The target is pyridoxamine 5'-phosphate oxidase from unclassified Deltaproteobacteria.

Target sequence: MDLRTYFEENQGHGVLSTANDKGEVGIAMFAKPHVMDDGTVAFIMQHKLTHANLQTNPHAAYLFIEAEPEGGKKWAGKRLILRMKGEEEDTERLYAMRRHARDPGDKVRFLVFFEVMKVLPLTGTGEEG

Starting minibinder sequence: SRFEKMSMAELIAILAEMSSQLEASGPDDFQVDFNENTTKEDSIRDILELLREYGEFLDIDFN

Folding the sequences together gives this model.
Amino acid sequence: MDLRTYFEENQGHGVLSTANDKGEVGIAMFAKPHVMDDGTVAFIMQHKLTHANLQTNPHAAYLFIEAEPEGGKKWAGKRLILRMKGEEEDTERLYAMRRHARDPGDKVRFLVFFEVMKVLPLTGTGEEG
Amino acid sequence: SRFEKMSMAELIAILAEMSSQLEASGPDDFQVDFNENTTKEDSIRDILELLREYGEFLDIDFN
Repeated sequence: MDLRTYFEENQGHGVLSTANDKGEVGIAMFAKPHVMDDGTVAFIMQHKLTHANLQTNPHAAYLFIEAEPEGGKKWAGKRLILRMKGEEEDTERLYAMRRHARDPGDKVRFLVFFEVMKVLPLTGTGEEG
Repeated sequence: SRFEKMSMAELIAILAEMSSQLEASGPDDFQVDFNENTTKEDSIRDILELLREYGEFLDIDFN
């Protein structure tokens, strides 16, 4: 199953991890990424800690835990190992991509693109190790 | 306020529940950031901001 279809078909909980250039880590709760036609993934961000970290360190990891795992599994999901490739600031494309209409307000947003370096299962075999 | 009396763990649990509800409801431009320097005041501000911006998608019990 490709990554776009996977995220379209699964609800769950997502966390994006980043670090600054000194290796000080941050985590953030995010909705599922948008999977682009070229296979990159994109997140919509405000200028908060995650976005600030990415300005000096392009490495990130996204943890996704499925809300309703199939086949009676207790846990299922994916880990994405990511590297920032570029961004857009406050563009029409960004606002057209959102899943629902809302007043954008005064906040500036960024559409941040990542190359997907690895796709790993959350638990692998579902057992230790 | 009631939030000021909560532990950091309780505030983070509220933010996690809010994030879960937003993920299920469709908003895709929210985020909640943490690091080693995040304070209770930061987390309270984040809760209030999410309520203001996304309250129509949220049904949170603070008990």

All structures and outcomes described here are computed rather than measured, and may not reflect real binding.

In the first step, the D33E variant is predicted to bind the target about as well as the starting design. Asp33, on the binder's strand, lies against target Ala28 and Leu49 and hydrogen bonds to the side chain and backbone of Thr50. The longer glutamate preserves these interactions and adds packing against Lys48 and Thr50, without evident benefit. The starting design remains the running best.

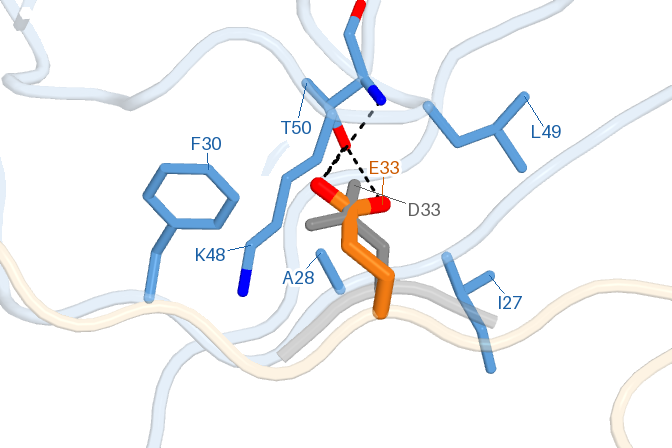
D33E near target Lys48, Leu49 and Thr50, with the old side chain gray, the new one orange and target residues blue. The close-ups each come from a single predicted structure, whose polar contacts are dashed; the discussion ignores those that don't recur across predictions.

Were the binder to take on A16W, F30R and D33E, the predicted result would be improved binding. In the first helix, Ala16 only grazes target Met29, whereas Trp16 rests against Met29 and His13 and hydrogen bonds to the latter. Arg30, in the binder's loop, keeps contact with target Ala31 but gives up target Phe30, while binder Glu33 still holds target Thr50. Binder Ser19 and Glu53 lose some packing. The added reach of the indole plausibly helps, although this step does not isolate it. All three mutations are carried forward.

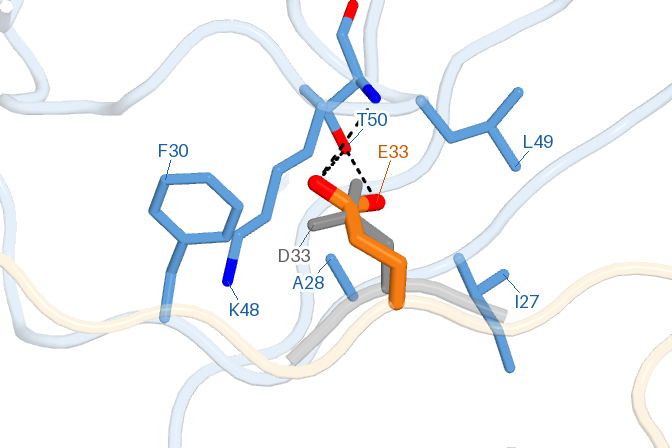
D33E with target Ala28, Lys48, Leu49 and Thr50.

The binder is next modified through G26I, and its predicted affinity falls sharply. Loop residue Gly26 brushes target Arg99 and His100, while isoleucine finds no stable partner. Binder Leu15, Trp16 and Glu23 each lose an interaction, suggesting that a branched side chain distorts a turn suited to glycine and shifts the preceding helix. The mutation is discarded.

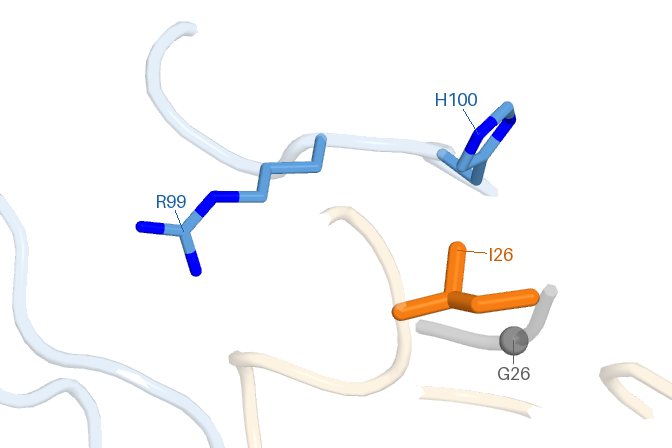
G26I with target Arg99 and His100.

P27V, R30P and F34M in the binder are expected to lower affinity for the target. In the loop, Val27 gains packing against target His100, but Pro30 gives up target Ala31. On the strand, Met34 retains the contacts of phenylalanine with target Ile27 and Met29. Elsewhere, binder Trp16 loses its hydrogen bond and Asp29 its packing against target Arg109. Relocating a proline may reshape the loop, but the effects cannot be separated, and none of the mutations is kept.

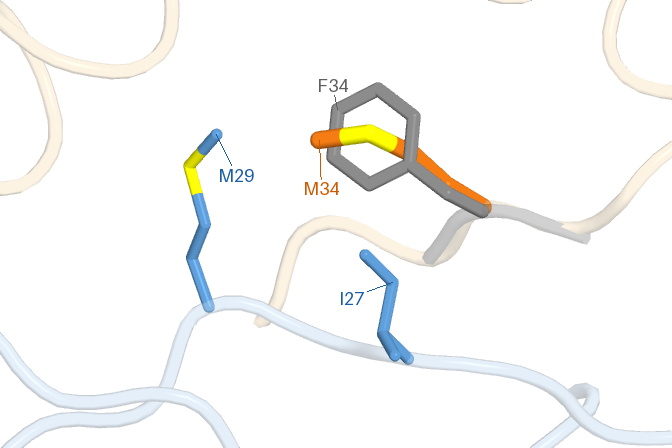
F34M with target Ile27 and Met29.

E33A, compared with the running best, is predicted to reduce affinity greatly. The variant cannot be placed reliably on the target, so its contacts are unknown. Alanine lacks the carboxylate through which Glu33 bonds to target Thr50, and is too short to reproduce its packing along Lys48 and Leu49. Because aspartate and glutamate perform alike, the acidic group appears to matter more than side-chain length. Glu33 stays.

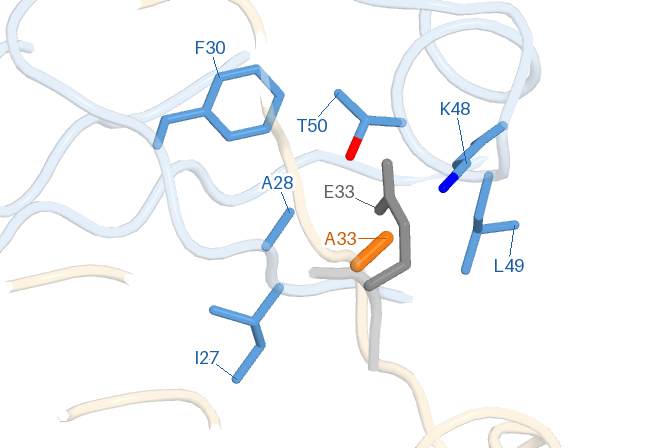
E33A with target Lys48, Leu49 and Thr50.

The S19T variant is predicted to bind the target better. Ser19, in the first helix, makes only glancing contact with target His13 and Met29. Threonine packs against Met29 and hydrogen bonds to His13, while binder Trp16 loses its own bond to that histidine. With one hydrogen bond replacing another, the gain probably comes from the extra methyl group filling space beside the methionine. S19T joins the running best.

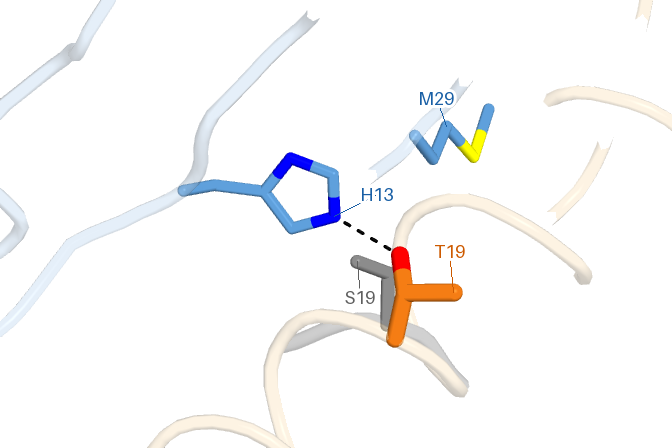
S19T with target His13 and Met29.

Were the binder to adopt W16A, S25A and E33D, the modelled result would be a large loss of binding. Ala16 cannot replace the indole over target His13, Val15 and Met29, and binder Glu23 loses contacts with target Ala31 and Lys32. Loop residue Ala25, like serine, only skims target His100, and binder Asp33 keeps the bonds to target Thr50. Since the two acids were interchangeable earlier, removal of the tryptophan is the likeliest cause. The running best is unchanged.

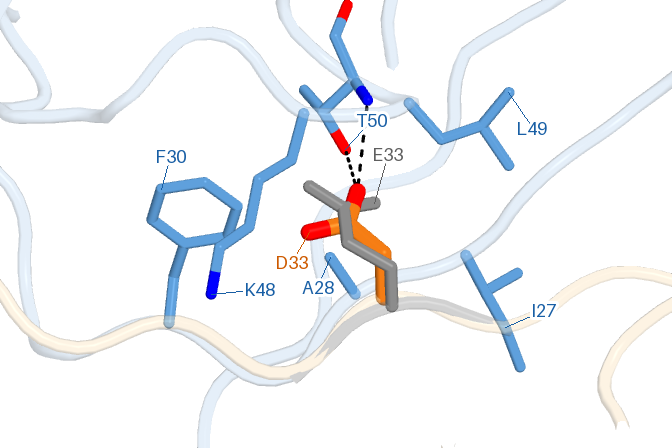
E33D with target Ala28, Leu49 and Thr50.

Through S20G, E53D and F57Y the binder is modified in both helices, and its predicted affinity rises substantially. Gly20, like serine, is marginal to target His13. In the second helix, Asp53 preserves the salt bridge to target Lys107, and Tyr57 lies against target Arg102 as phenylalanine does. Elsewhere, binder Asp29 gains a backbone hydrogen bond to target Arg109, while binder Arg52 approaches the similarly charged Lys107. These small changes do not explain the size of the gain or single out a mutation. All three are carried forward.

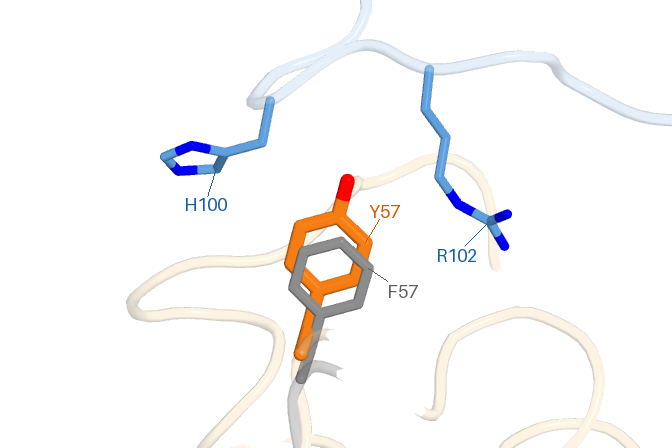
F57Y with target His100 and Arg102.

P27A in the binder is expected to lower affinity considerably. Neither residue makes much contact from this loop position: proline skims target Arg99 and His100, and alanine Ala31 and His100. However, the backbone bond between binder Asp29 and target Arg109 disappears. The rigid proline ring may serve to position the acidic residues that follow it, and Pro27 is retained.

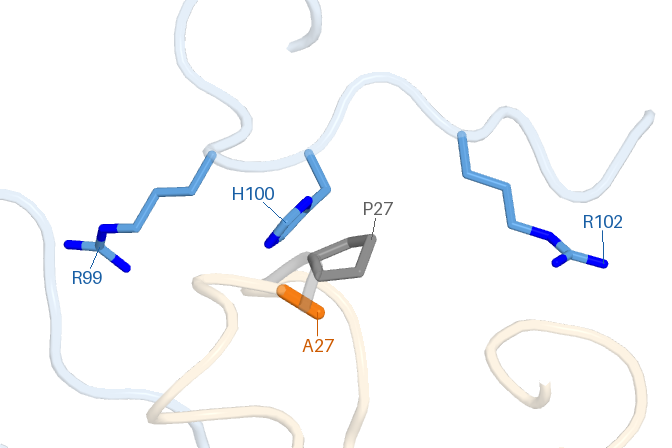
P27A with target Arg99, His100 and Arg102.

L15R, Q31R and V32P, compared with the running best, are predicted to reduce affinity severely. No dependable model of the complex emerges. In the running best, helix residue Leu15 touches target Met29, and loop residue Gln31 meets target Phe30, Met45 and the Gln46 backbone. Strand residue Val32 pairs its backbone with that of Met29. Proline has no amide hydrogen and probably disrupts this pairing, while the arginines would bring charge to largely nonpolar surfaces. The set is dropped.

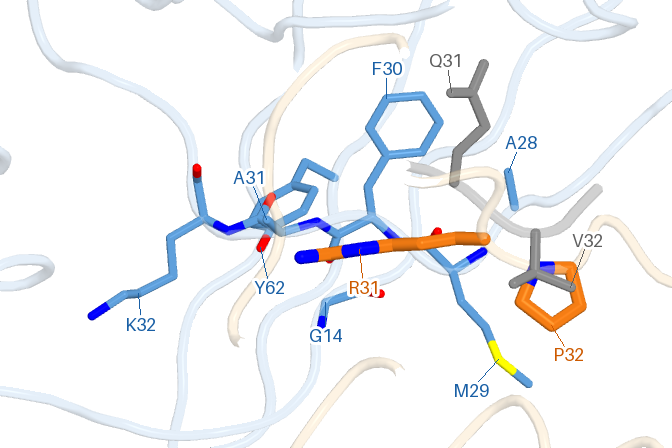
Q31R and V32P laid onto the earlier design's pose, with target Ala28, Met29 and Phe30.

The variant with D53S, Y54I and Y57P is predicted to bind much worse, and its position on the target is uncertain. All three sites lie in the second helix. Serine removes the charge that pairs with target Lys107, and proline removes the ring beside target Arg102 and may break the helix. Binder Tyr54 has only slight contact with target Arg109. Individual contributions are unresolved, and the running best stands.

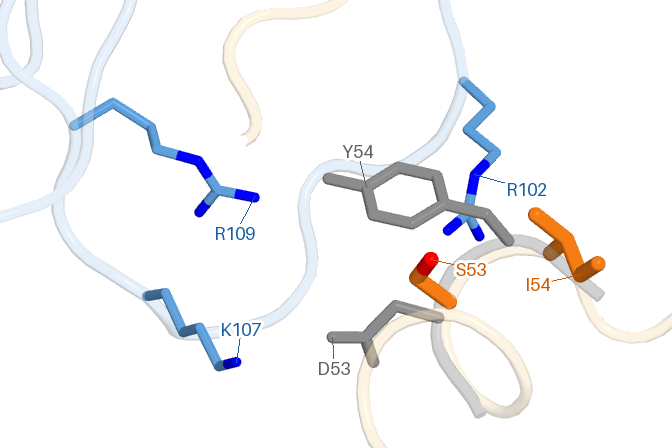
D53S and Y54I laid onto the earlier design's pose, with target Arg102, Lys107 and Arg109.

Were the binder to take on F34M alone, the predicted result would be a large loss of binding. The strand keeps its backbone bond to target Ile27, but side-chain packing moves from target Met29 to Ile27. Binder Asp29 loses its backbone bond to target Arg109, and binder Glu49 its salt bridge to target Lys48. Methionine also featured in an earlier weaker variant despite retaining local contacts, so the rigid phenyl ring may help seat the binder as a whole. Phe34 stays.

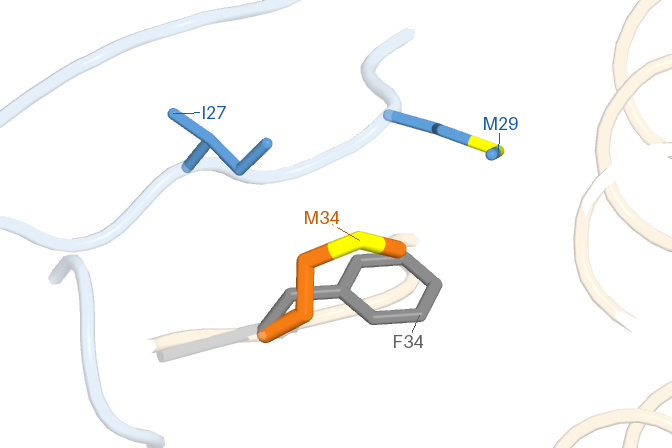
F34M beside target Ile27 and Met29.

The binder is then modified through D29Y, R30I and N35I, and its computed affinity falls steeply. The bound arrangement is unresolved. These loop mutations remove the salt bridges from Asp29 to target Arg98 and Arg109, and replace the side chains that touch target Ala31 and Leu49. A bulky, neutral tyrosine beside the arginines is a plausible cause, though it is not tested alone. None is kept.

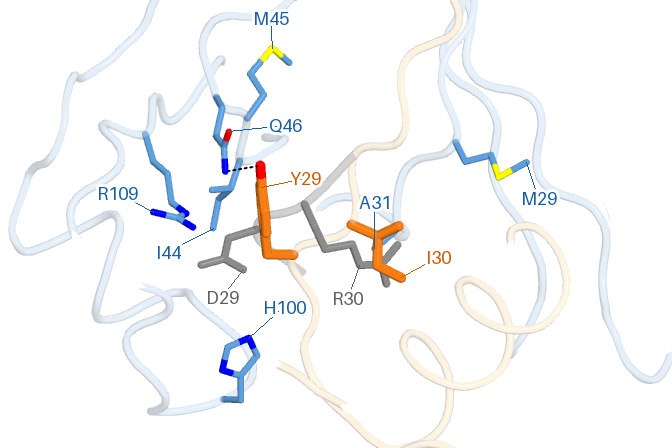
D29Y and R30I with target Ala31, Ile44 and Arg109.

W16N in the binder is expected to lower affinity drastically, leaving no trustworthy model of the complex. Asparagine can form hydrogen bonds, but is probably too small and polar to cover target His13, Val15 and Met29. This step isolates binder position 16 and supports broad packing as the role of the tryptophan, which is retained.

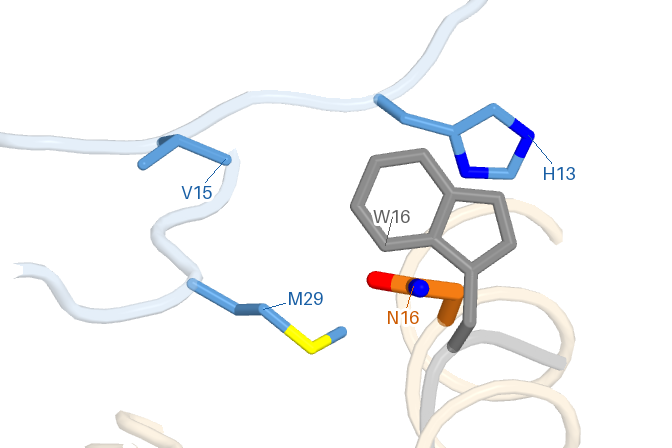
W16N with target His13, Val15 and Met29.

W16V, E23F and E33D, compared with the running best, are predicted to reduce affinity markedly. Val16 makes no lasting contact, suggesting that hydrophobicity without reach is insufficient. Further along the first helix, Phe23 packs against target Met29, Phe30 and Ala31, but forfeits the glutamate's salt bridge and hydrogen bond to Lys32. Binder Asp33 still holds target Thr50, which points toward the helix mutations as the cause. The set is discarded.

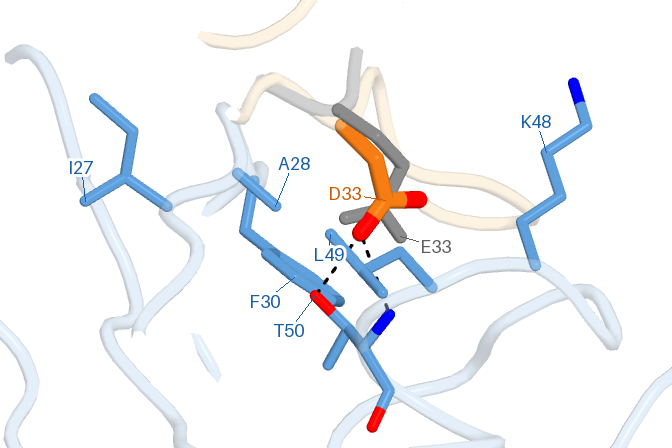
E33D with target Lys48, Leu49 and Thr50.

The variant with W16Y, E33R and R52L is predicted to bind far worse, and cannot be positioned with confidence. Tyr16 offers a smaller ring, and Arg33 replaces the carboxylate at target Thr50 with a positive charge near Lys48. Leu52, in the second helix, removes a possible repulsion from target Lys107, but any benefit appears to be outweighed. The running best is unchanged.

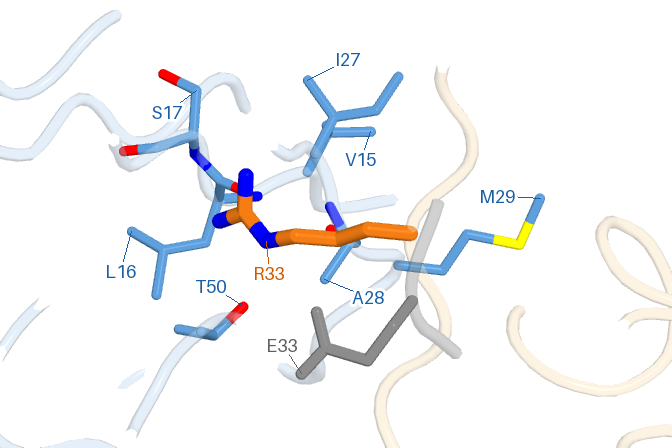
E33R laid onto the earlier design's pose, with target Ile27, Ala28 and Thr50.

Were the binder to adopt W16V, S25A and F34M, the expected result would be a major loss of binding. No reliable contacts can be read for the variant. Binder Ser25 is peripheral, whereas Trp16 and Phe34 both rest on target Met29, and each has been sensitive to replacement on its own. Losing both rings probably accounts for the outcome, and the mutations are dropped.

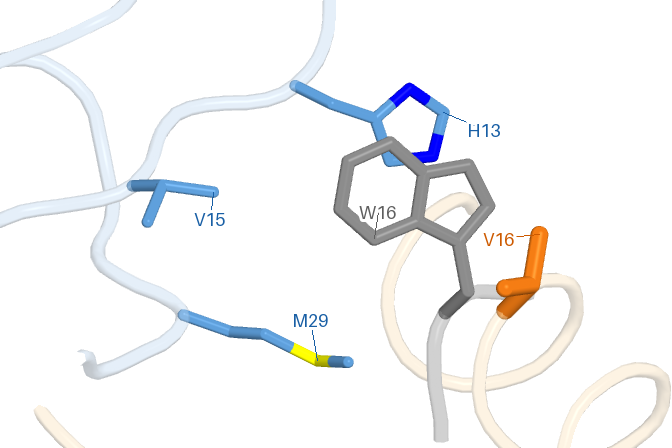
W16V laid onto the earlier design's pose, with target His13, Val15 and Met29.

With T19G, F34Y and E56L, the binder's predicted affinity falls sharply, and its placement is uncertain. Gly19 removes a side chain from target Met29 and may loosen the first helix, while binder Tyr34 brings a hydroxyl toward the same nonpolar surface. Glu56, in the second helix, only grazes target Arg102. The cause cannot be assigned to one mutation, and none is adopted.

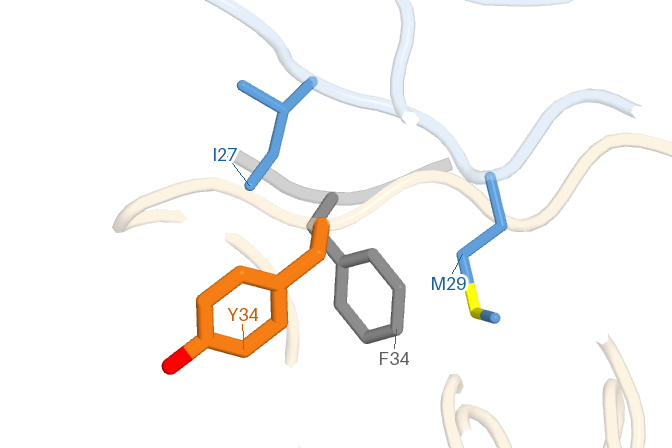
F34Y with target Ile27 and Met29.

L15M, E23R and A24E in the binder are expected to lower affinity greatly, again without a dependable bound structure. All lie in the first helix. Arg23 reverses the charge facing target Lys32, which plausibly turns attraction into repulsion. Binder Met15 is a milder change beside target Met29, and binder Glu24 adds charge at the margin near target Gln11 and His100. The running best stands.

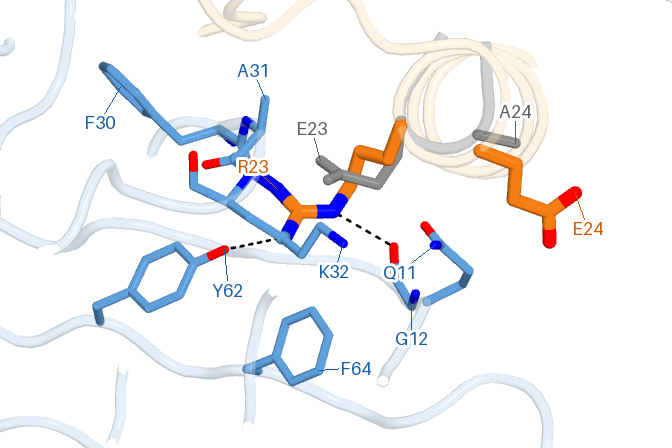
E23R and A24E with target Gln11, Ala31 and Lys32.

The best design overall carries A16W, S19T, S20G, F30R, D33E, E53D and F57Y. It is predicted to bind far better than the starting design, with a confidently modelled interface.

Final sequence: SRFEKMSMAELIAILWEMTGQLEASGPDDRQVEFNENTTKEDSIRDILELLRDYGEYLDIDFN

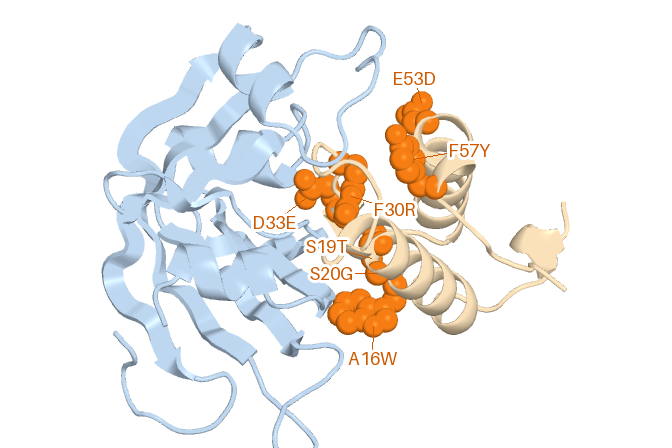
The final complex, with the target pale blue, the binder pale orange and side chains that differ from the start as orange spheres.

The predictions favor a binder that pairs the backbone of its strand residues Val32 and Phe34 with target Met29 and Ile27, and surrounds that methionine with nonpolar surface. Binder Leu15, Trp16, Thr19, Val32 and Phe34 supply this surface. The preferences are for a large indole at position 16 that also covers target His13 and Val15, threonine over serine at 19, and phenylalanine over methionine at 34.

Around this core, the predictions favor acidic side chains. Binder position 33 takes either aspartate or glutamate to bond with target Thr50. Binder Glu23 pairs with target Lys32, binder Asp28 and Asp29 with target Arg98, Arg99 and Arg109, and binder Glu49 and Asp53 with target Lys48 and Lys107, although these pairings are not tested singly. In the binder, Gly26 and Pro27 are favored despite minimal contact, probably for loop shape, and Gly20, Asp53 and Tyr57 are favored as a set. The predictions argue against shrinking position 16 or removing the acid at 33 and, on the weaker evidence of combined mutations, against placing proline in the strand or second helix, or arginine opposite the target's lysines.